Side-chain substitutions in a minibinder against a bacterial ATP-binding protein

The binder covers a mostly helical surface of a bacterial ATP-binding protein, where exposed hydrophobic side chains lie among acidic residues and neighbouring loops. All structures and outcomes here are computational predictions, and none has been checked by experiment.

Target sequence: MRLEDGREIQVKQLAKVDDSHALFNTHGMYYKEFPSDFSKVRAYTSYIIQYAPDLYKEVNLLEQQISEIVKNGIEHGNKMDPNKKIKVWFDFNKRAKVIVEDEGNGFPLMNEWNQFAIDRTICLVTQDFEHFADLIAWKGPESTEMDGGNALFAALEYWNGGFLYNQRGNRCVAVRYFPDNAEYRKYV

Starting sequence of the 64-residue binder: SSAYYLSRLYKRIERLLNEKELIRFYRRVAKESKERGNVEAEEVTRDVVRELFPDNPDAQEVIQ

In silico complex, binder last:
């Protein structure tokens, strides 16, 4: 995008939709269904991450990031409905890859969130720190006091191999490359 | 997660602002976070200010 002063910037931290992306291929992945029980998000995450090599778990970021995706499916996707489940595909061979599907209809404010991310990036580039302070965290109608407002930014930074939604918004794919993988050098 | 990301974002900003500007920025963030009830942003901001400016009188309202 082009700024008023003629500078051209690229906003990379945006929520992306791509139904046809090859990353949604689940072939050869482990599969598990979990009830939409919010009190068990940690237990579900622990079940998934037990398949990850110790190298990927040296800093507790992988567990936190998988937990956020699982939590999003249960809390925001399925609305903690006990009659709904999340479906999880996962694979940790040579990289971390997770696909989580809920039974919901996606993030209804994705366009508004993307505009927030654009506005924030502009403030950073132009060094407008007064307005940037007002944009320090996302708050939407479903946000609670426990929501920090930066979880999606964190995911977009962490999942360096891709972070995408399908068109419905109820399926998310996330990929993380680690230093032992040749693809990691392409994204660092 | 969200808290970790915010902390890293603050480190980027710290390279762009002097001490007076940083304290002013963090005081504004702390105020806005409190008004919105954003506990996470308040805690992260307090911890950063305590680490960077533990003895600066202008920063004490954030540290508390």
């Amino acid at each position: 995008m082009r700024l008023e002063d003629g500078r051209e910037i690229q906003v990379k931290q945006l929520a992306k939709v791509d139904d046809s992306h090859a990353l949604f291929n689940t072939h050869g992945m482990y599969y598990k269904e979990f009830p939409s029980d919010f009190s068990k998000v940690r237990a579900y995450t622990s079940y998934i991450i037990q398949y990850a090599p110790d190298l990927y778990k040296e800093v507790n970021l992988l567990e936190q990031q998988i937990s956020e995706i699982v939590k999003n499916g249960i809390e925001h996707g399925n609305k903690m409905d006990p009659n709904k489940k999340i479906k999880v595909w996962f694979d940790f061979n040579k990289r971390a890859k997770v696909i989580v599907e809920d039974e919901g209809n996606g993030f209804p404010l994705m366009n508004e969130w993307n505009q927030f991310a654009i506005d924030r990036t502009i403030c950073l580039v132009t060094q407008d720190f007064e307005h940037f302070a007002d944009l320090i965290a996302w708050k939407g109608p479903e946000s609670t006091e426990m929501d920090g407002g930066n979880a999606l930014f964190a995911a977009l930074e962490y999942w360096n191999g891709g972070f995408l939604y399908n068109q419905r918004g109820n399926r998310c794919v996330a990929v993380r490359y680690f230093p032992d993988n040749a693809e990691y050098r392409k994204y660092v | 997660s969200s808290a970790y990301y915010l902390s890293r974002l603050y480190k980027r900003i710290e390279r762009l602002l002097n001490e007076k500007e940083l304290i002013r920025f963090y005081r504004r963030v702390a105020k806005e976070s409190k008004e919105r009830g954003n506990v996470e942003a308040e805690e992260v901001t307090r911890d950063v200010v305590r680490e960077l400016f533990p003895d600066n009188p202008d920063a004490q309202e954030v540290i508390q």

Each variant is built on the running best, initially the starting design, and compared with it. All substitutions are in the binder.

1. For L6V, predicted binding deteriorates sharply. L6, in the binder's first helix, packs against target I136, whereas the valine variant has no reliable bound pose. Valine is shorter and less suited to helices, so it may fail to fill the same space.

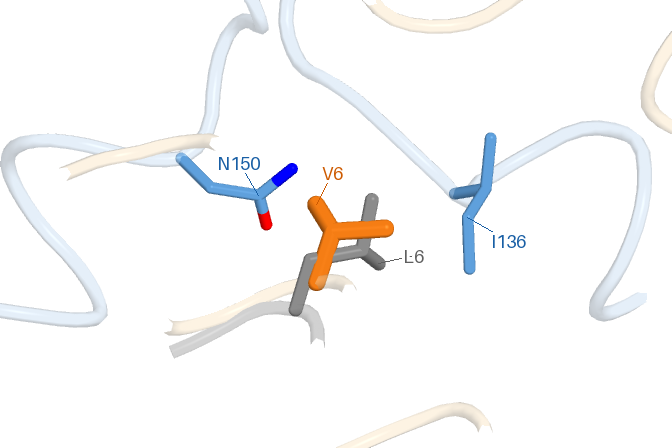
L6V beside target I136 and N150, with the old side chain in gray, the new one in orange and target residues in blue. Throughout, dashed lines are the polar contacts of just the one model drawn; the discussion ignores those that don't recur across predictions.

2. With Y10W and R28M in place, predicted binding falls steeply, and the complex cannot be modelled with confidence. Binder Y10 rests on target I136. R28, in the second helix, packs against target E130 and A133, hydrogen-bonds to the E130 backbone and forms a salt bridge with D134. Methionine cannot supply those polar interactions, and tryptophan may crowd I136, but the two effects are not separable.

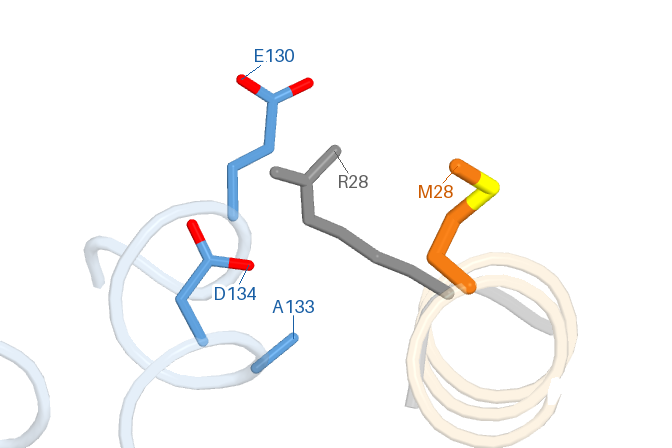
R28M near target E130, A133 and D134, with the variant overlaid on the earlier pose.

3. The F25Y and R36Q variant is predicted to be strongly detrimental, with no credible docking. Binder F25 sits against target F129, F132 and A133, a nonpolar setting that could penalize an added hydroxyl. Binder R36 hydrogen-bonds to the backbone of target D134, which the shorter glutamine may not reach. Either substitution could be responsible.

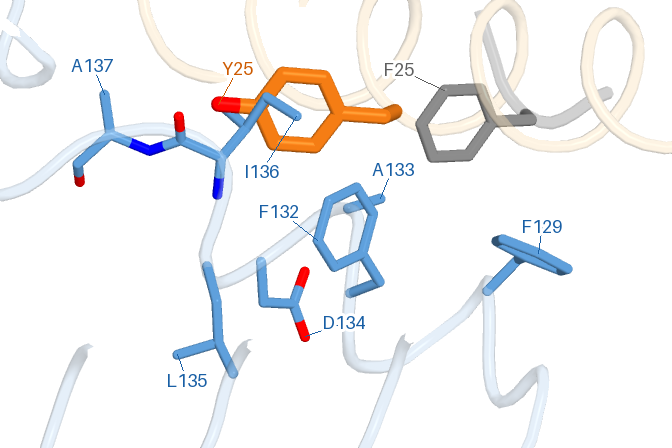
F25Y near target F129, F132 and A133, with the variant overlaid on the earlier pose.

4. L9I is expected to weaken binding greatly. L9, in the first helix, packs against target F132, but with isoleucine the binder's placement becomes uncertain. Since the two residues are isomers, shape probably matters here more than hydrophobicity alone.

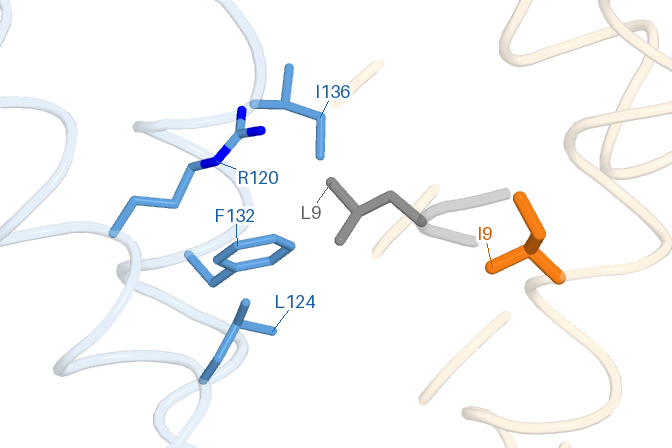
L9I among target R120, L124, F132 and I136, with the variant overlaid on the earlier pose.

5. L6M with R28L may render the binder far less potent, according to the prediction, and no dependable pose emerges. The pair replaces the leucine touching target I136 and removes the arginine's polar bonds to target E130 and D134. Both nonpolar replacements of R28 fare badly, although each has a companion substitution that could account for this.

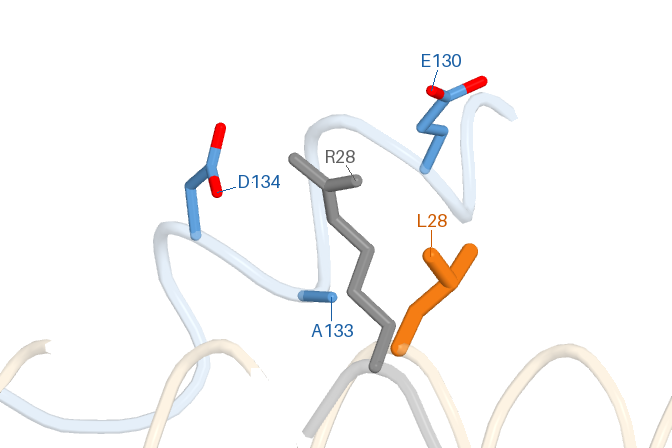
R28L beside target E130, A133 and D134.

6. The computed effect of Y5T and V39N is highly unfavorable, leaving the binding geometry unresolved. Binder Y5 hydrogen-bonds to target Q13 and packs against N150, F153, A154 and E157, a span too wide for threonine. V39, in the third helix, only grazes target E145. Loss of the tyrosine is the likelier cause, though it is not isolated.

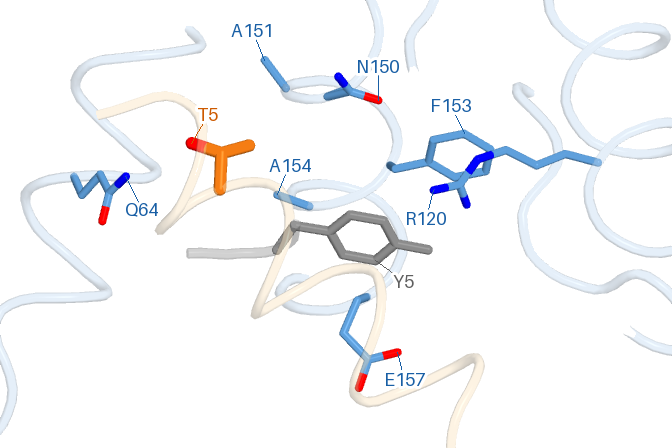
Y5T near target N150, F153, A154 and E157.

7. For L6F, predicted binding deteriorates. The ring retains leucine's contact with target I136 and adds N150, but the binder shifts: Y5 no longer packs against target E157, nor binder E40 against target G148. The extra bulk appears to be accommodated at the expense of other contacts.

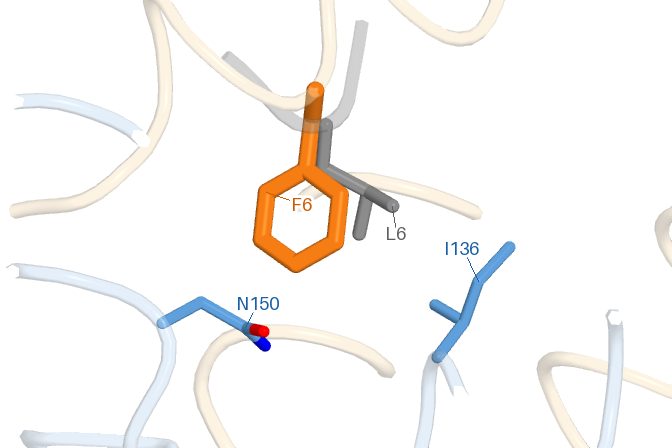
L6F beside target I136 and N150.

8. With N38K in place, modelled binding falls sharply. N38, in the loop after the binder's second helix, hydrogen-bonds to the backbone of target G148. Lysine packs against target A137 instead, and the hydrogen bond from binder S2 to the target's N150 backbone also disappears. A short amide seems better matched to this glycine-rich target loop than a long, charged chain.

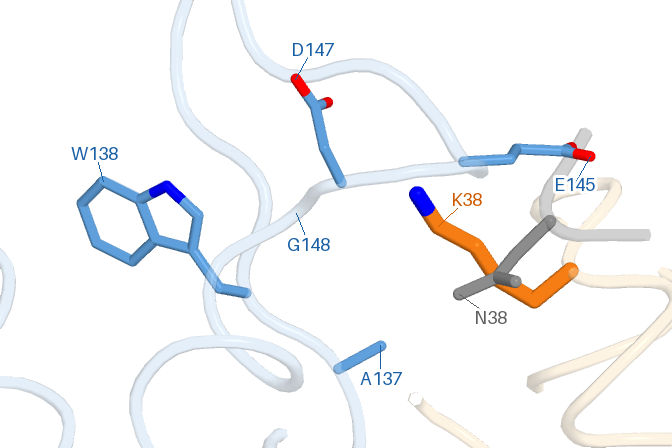
N38K near target A137, E145, D147 and G148.

9. The S2L and Y10F variant is predicted to be severely detrimental and yields no convincing complex. Both substitutions remove a hydroxyl. Binder S2 packs against target N150 and hydrogen-bonds to its backbone, whereas Y10 only packs against target I136. The serine's bond is a plausible loss, but its share is unknown.

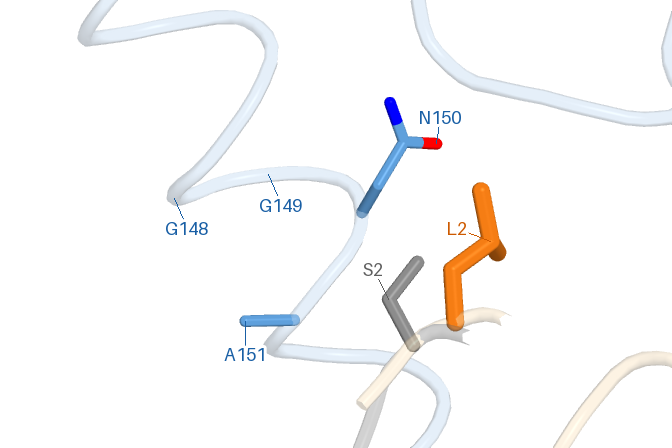
S2L beside target G148, G149, N150 and A151.

10. Y5V together with F25L is expected to weaken binding greatly, and the model finds no trustworthy pose. Two aromatic binder residues shrink at once: Y5, which reaches target Q13, F153 and E157, and F25, which meets target F129 and F132. Smaller side chains probably leave these surfaces poorly covered, though neither can be blamed individually.

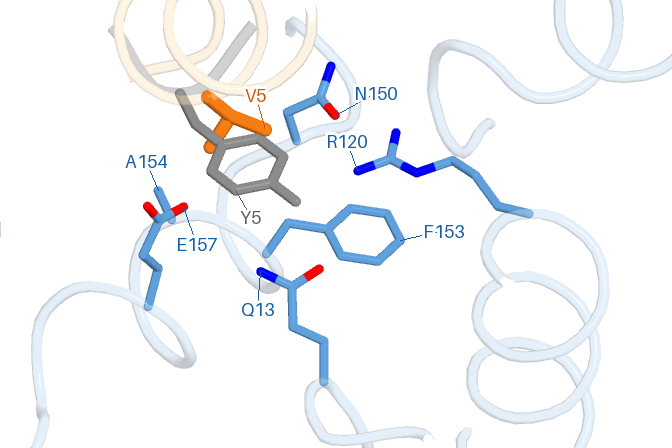
Y5V near target Q13, N150, F153, A154 and E157.

11. E32H may render the binder more potent, according to the prediction. E32, in the second helix, holds a negative charge close to target D134. Histidine packs against D134 and hydrogen-bonds to its backbone, while binder R36 gains packing against target K139. Exchanging repulsion for a compatible polar contact plausibly explains the gain, and this variant becomes the running best.

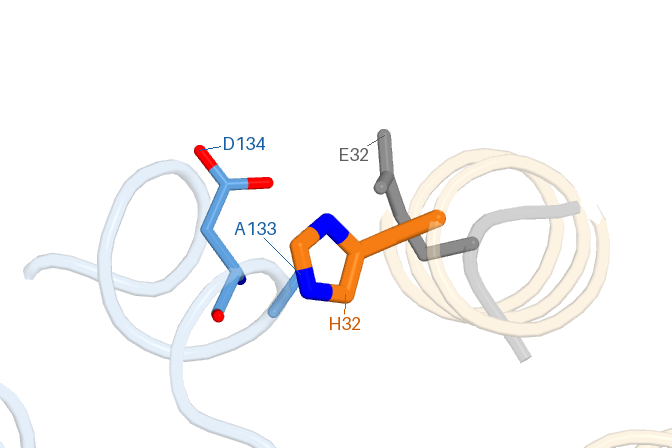
E32H beside target A133 and D134.

12. The computed effect of S1H and Y5W is strongly unfavorable. In the running best, the terminal S1 hydrogen-bonds to target Q65 and packs against E68; histidine only brushes Q64 and E68. Tryptophan keeps the tyrosine's contacts with target A154 and E157 and adds Y158, but gives up N150, F153 and the Q13 hydrogen bond. Binder S2 also loses its bond to N150. A larger ring thus does not reproduce tyrosine's contacts, although S1H may share the blame.

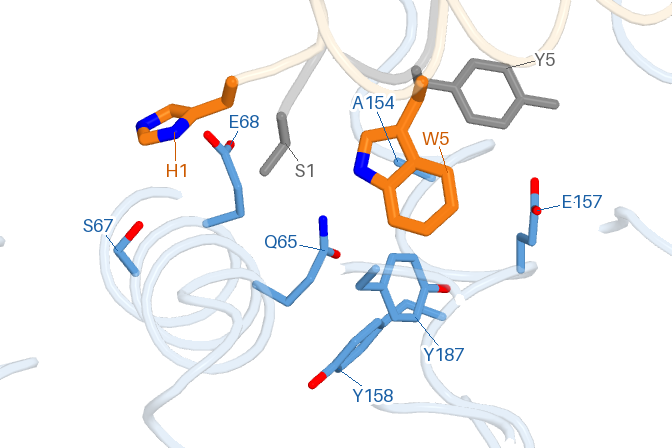
Y5W and S1H near target Q65, E68, A154, E157 and Y158.

13. For R15Q with H32A, predicted binding deteriorates. Position 15, in the first helix, has no persistent target contact with either side chain. Alanine at 32 only skims target A133 and D134, losing histidine's packing and hydrogen bond, although binder R36 regains a bond to the D134 backbone. Histidine may therefore do more than remove a negative charge, but an indirect effect of R15Q cannot be excluded.

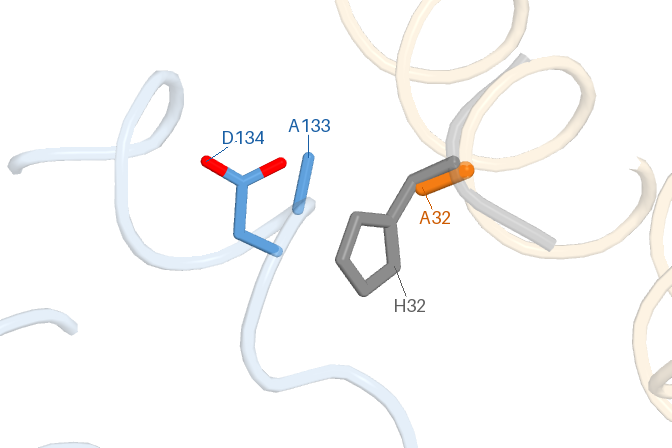
H32A beside target A133 and D134.

14. With Y10L and A41V in place, predicted binding rises. Leucine preserves the tyrosine's packing against target I136, and valine, in the third helix, reaches I136 where alanine has no lasting contact. Binder L9 gains target R120 and I136, and binder R36 gains a backbone hydrogen bond to target K139. Meanwhile, binder L6 leaves I136 and S2 loses its contacts with target N150. The pair seems to improve the nonpolar fit around I136, though neither substitution can be credited alone. Both join H32 in the running best.

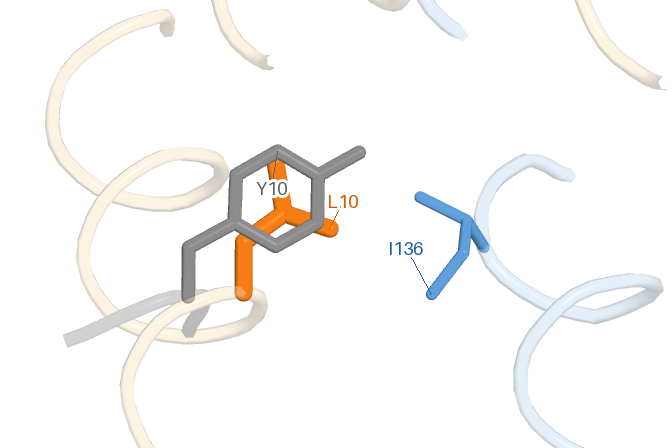
Y10L beside target I136.

15. The L6Y variant is predicted to be strongly detrimental. L6 now packs against target N150, whereas tyrosine meets I136, and binder L9 loses both I136 and R120. Binder Y5 switches its hydrogen bond from target Q13 to R120, and H32 recovers its bond to the target's D134 backbone. As with phenylalanine, a ring at position 6 appears to disturb its neighbours.

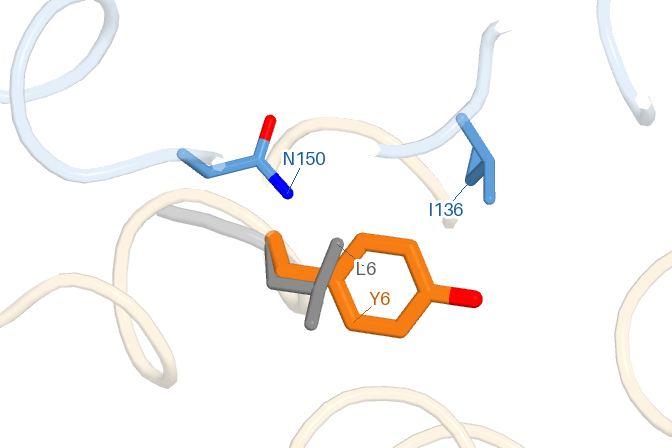
L6Y beside target I136 and N150.

16. Q60M is expected to leave binding essentially unchanged. Neither side chain at this position in the fourth helix engages the target consistently, which fits the neutral result. The running best keeps Q60.

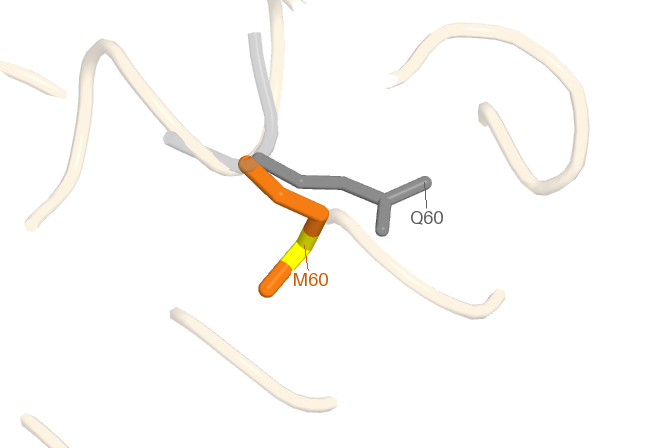
Q60M, with no target residue close enough to be drawn.

17. Y26L may render the binder less potent, according to the prediction. Neither residue at this second-helix position maintains contact with the target, so direct contacts do not explain the result. Elsewhere, binder L9 and L10 lose target I136, and L9 also loses R120. In return, binder L6 regains I136, R12 forms a salt bridge with target E157, and H32 bonds to the D134 backbone. Y26 may help hold the binder's helices in position.

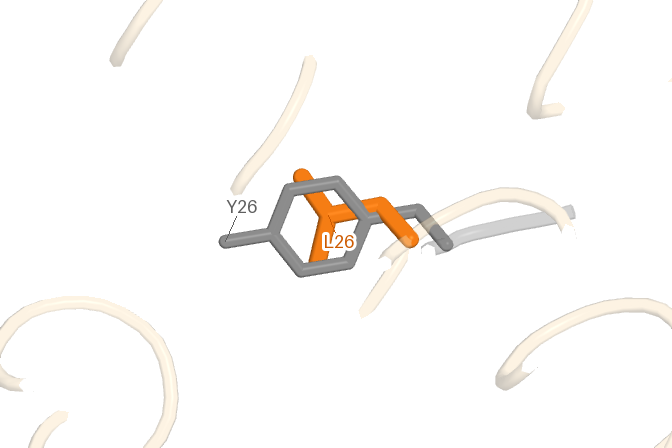
Y26L, with no target residue close enough to be drawn.

18. The computed effect of H32K and G37K is highly unfavorable. Binder H32 packs against target D134, and loop residue G37 lightly touches target E145. Despite these acidic neighbours, neither lysine finds a stable partner, and the binder adopts a different pose. Losing histidine's packing or glycine's backbone freedom could each contribute.

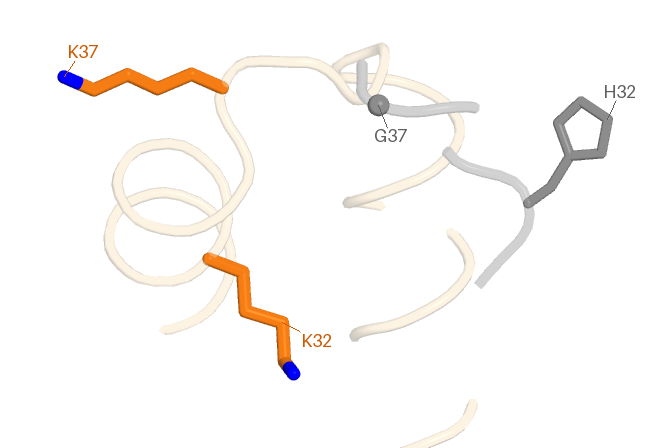
H32K and G37K, with the earlier binder overlaid on the new pose and no target residue close enough to be drawn.

The best design overall is variant 14, carrying Y10L, E32H and A41V. Its interface is modelled with confidence, and its predicted binding is far better than that of the starting design.

Final sequence: SSAYYLSRLLKRIERLLNEKELIRFYRRVAKHSKERGNVEVEEVTRDVVRELFPDNPDAQEVIQ

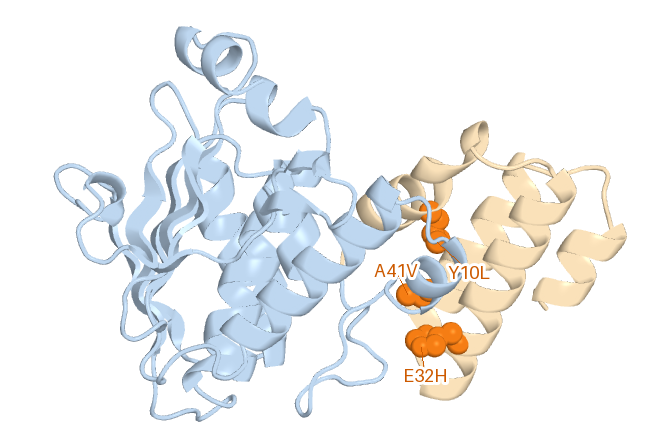
The final complex, with the target in pale blue, the binder in pale orange and side chains that differ from the start as orange spheres.

The predictions favor a closely fitted hydrophobic centre. Binder L9, I13, L16, L17 and F25 cover target F129 and F132, while L9, L10, V29 and V41 surround target I136. Leucine is preferred to isoleucine at position 9, and to valine or an aromatic ring at position 6. Y26 is worth retaining even without a direct contact.

Around this centre, the predictions favor specific polar partners: tyrosine at binder position 5 to span target Q13, F153 and E157, arginines at 8 and 28 to pair with target E157 and D134, histidine at 32 against D134, and asparagine at 38 for the G148 backbone. The support for Y5, F25 and R28 comes from their contacts and from paired substitutions, and that for R8 from its contact alone. The predictions argue against an acidic side chain at 32, lysine at 38, and bulk that gains one contact while displacing others.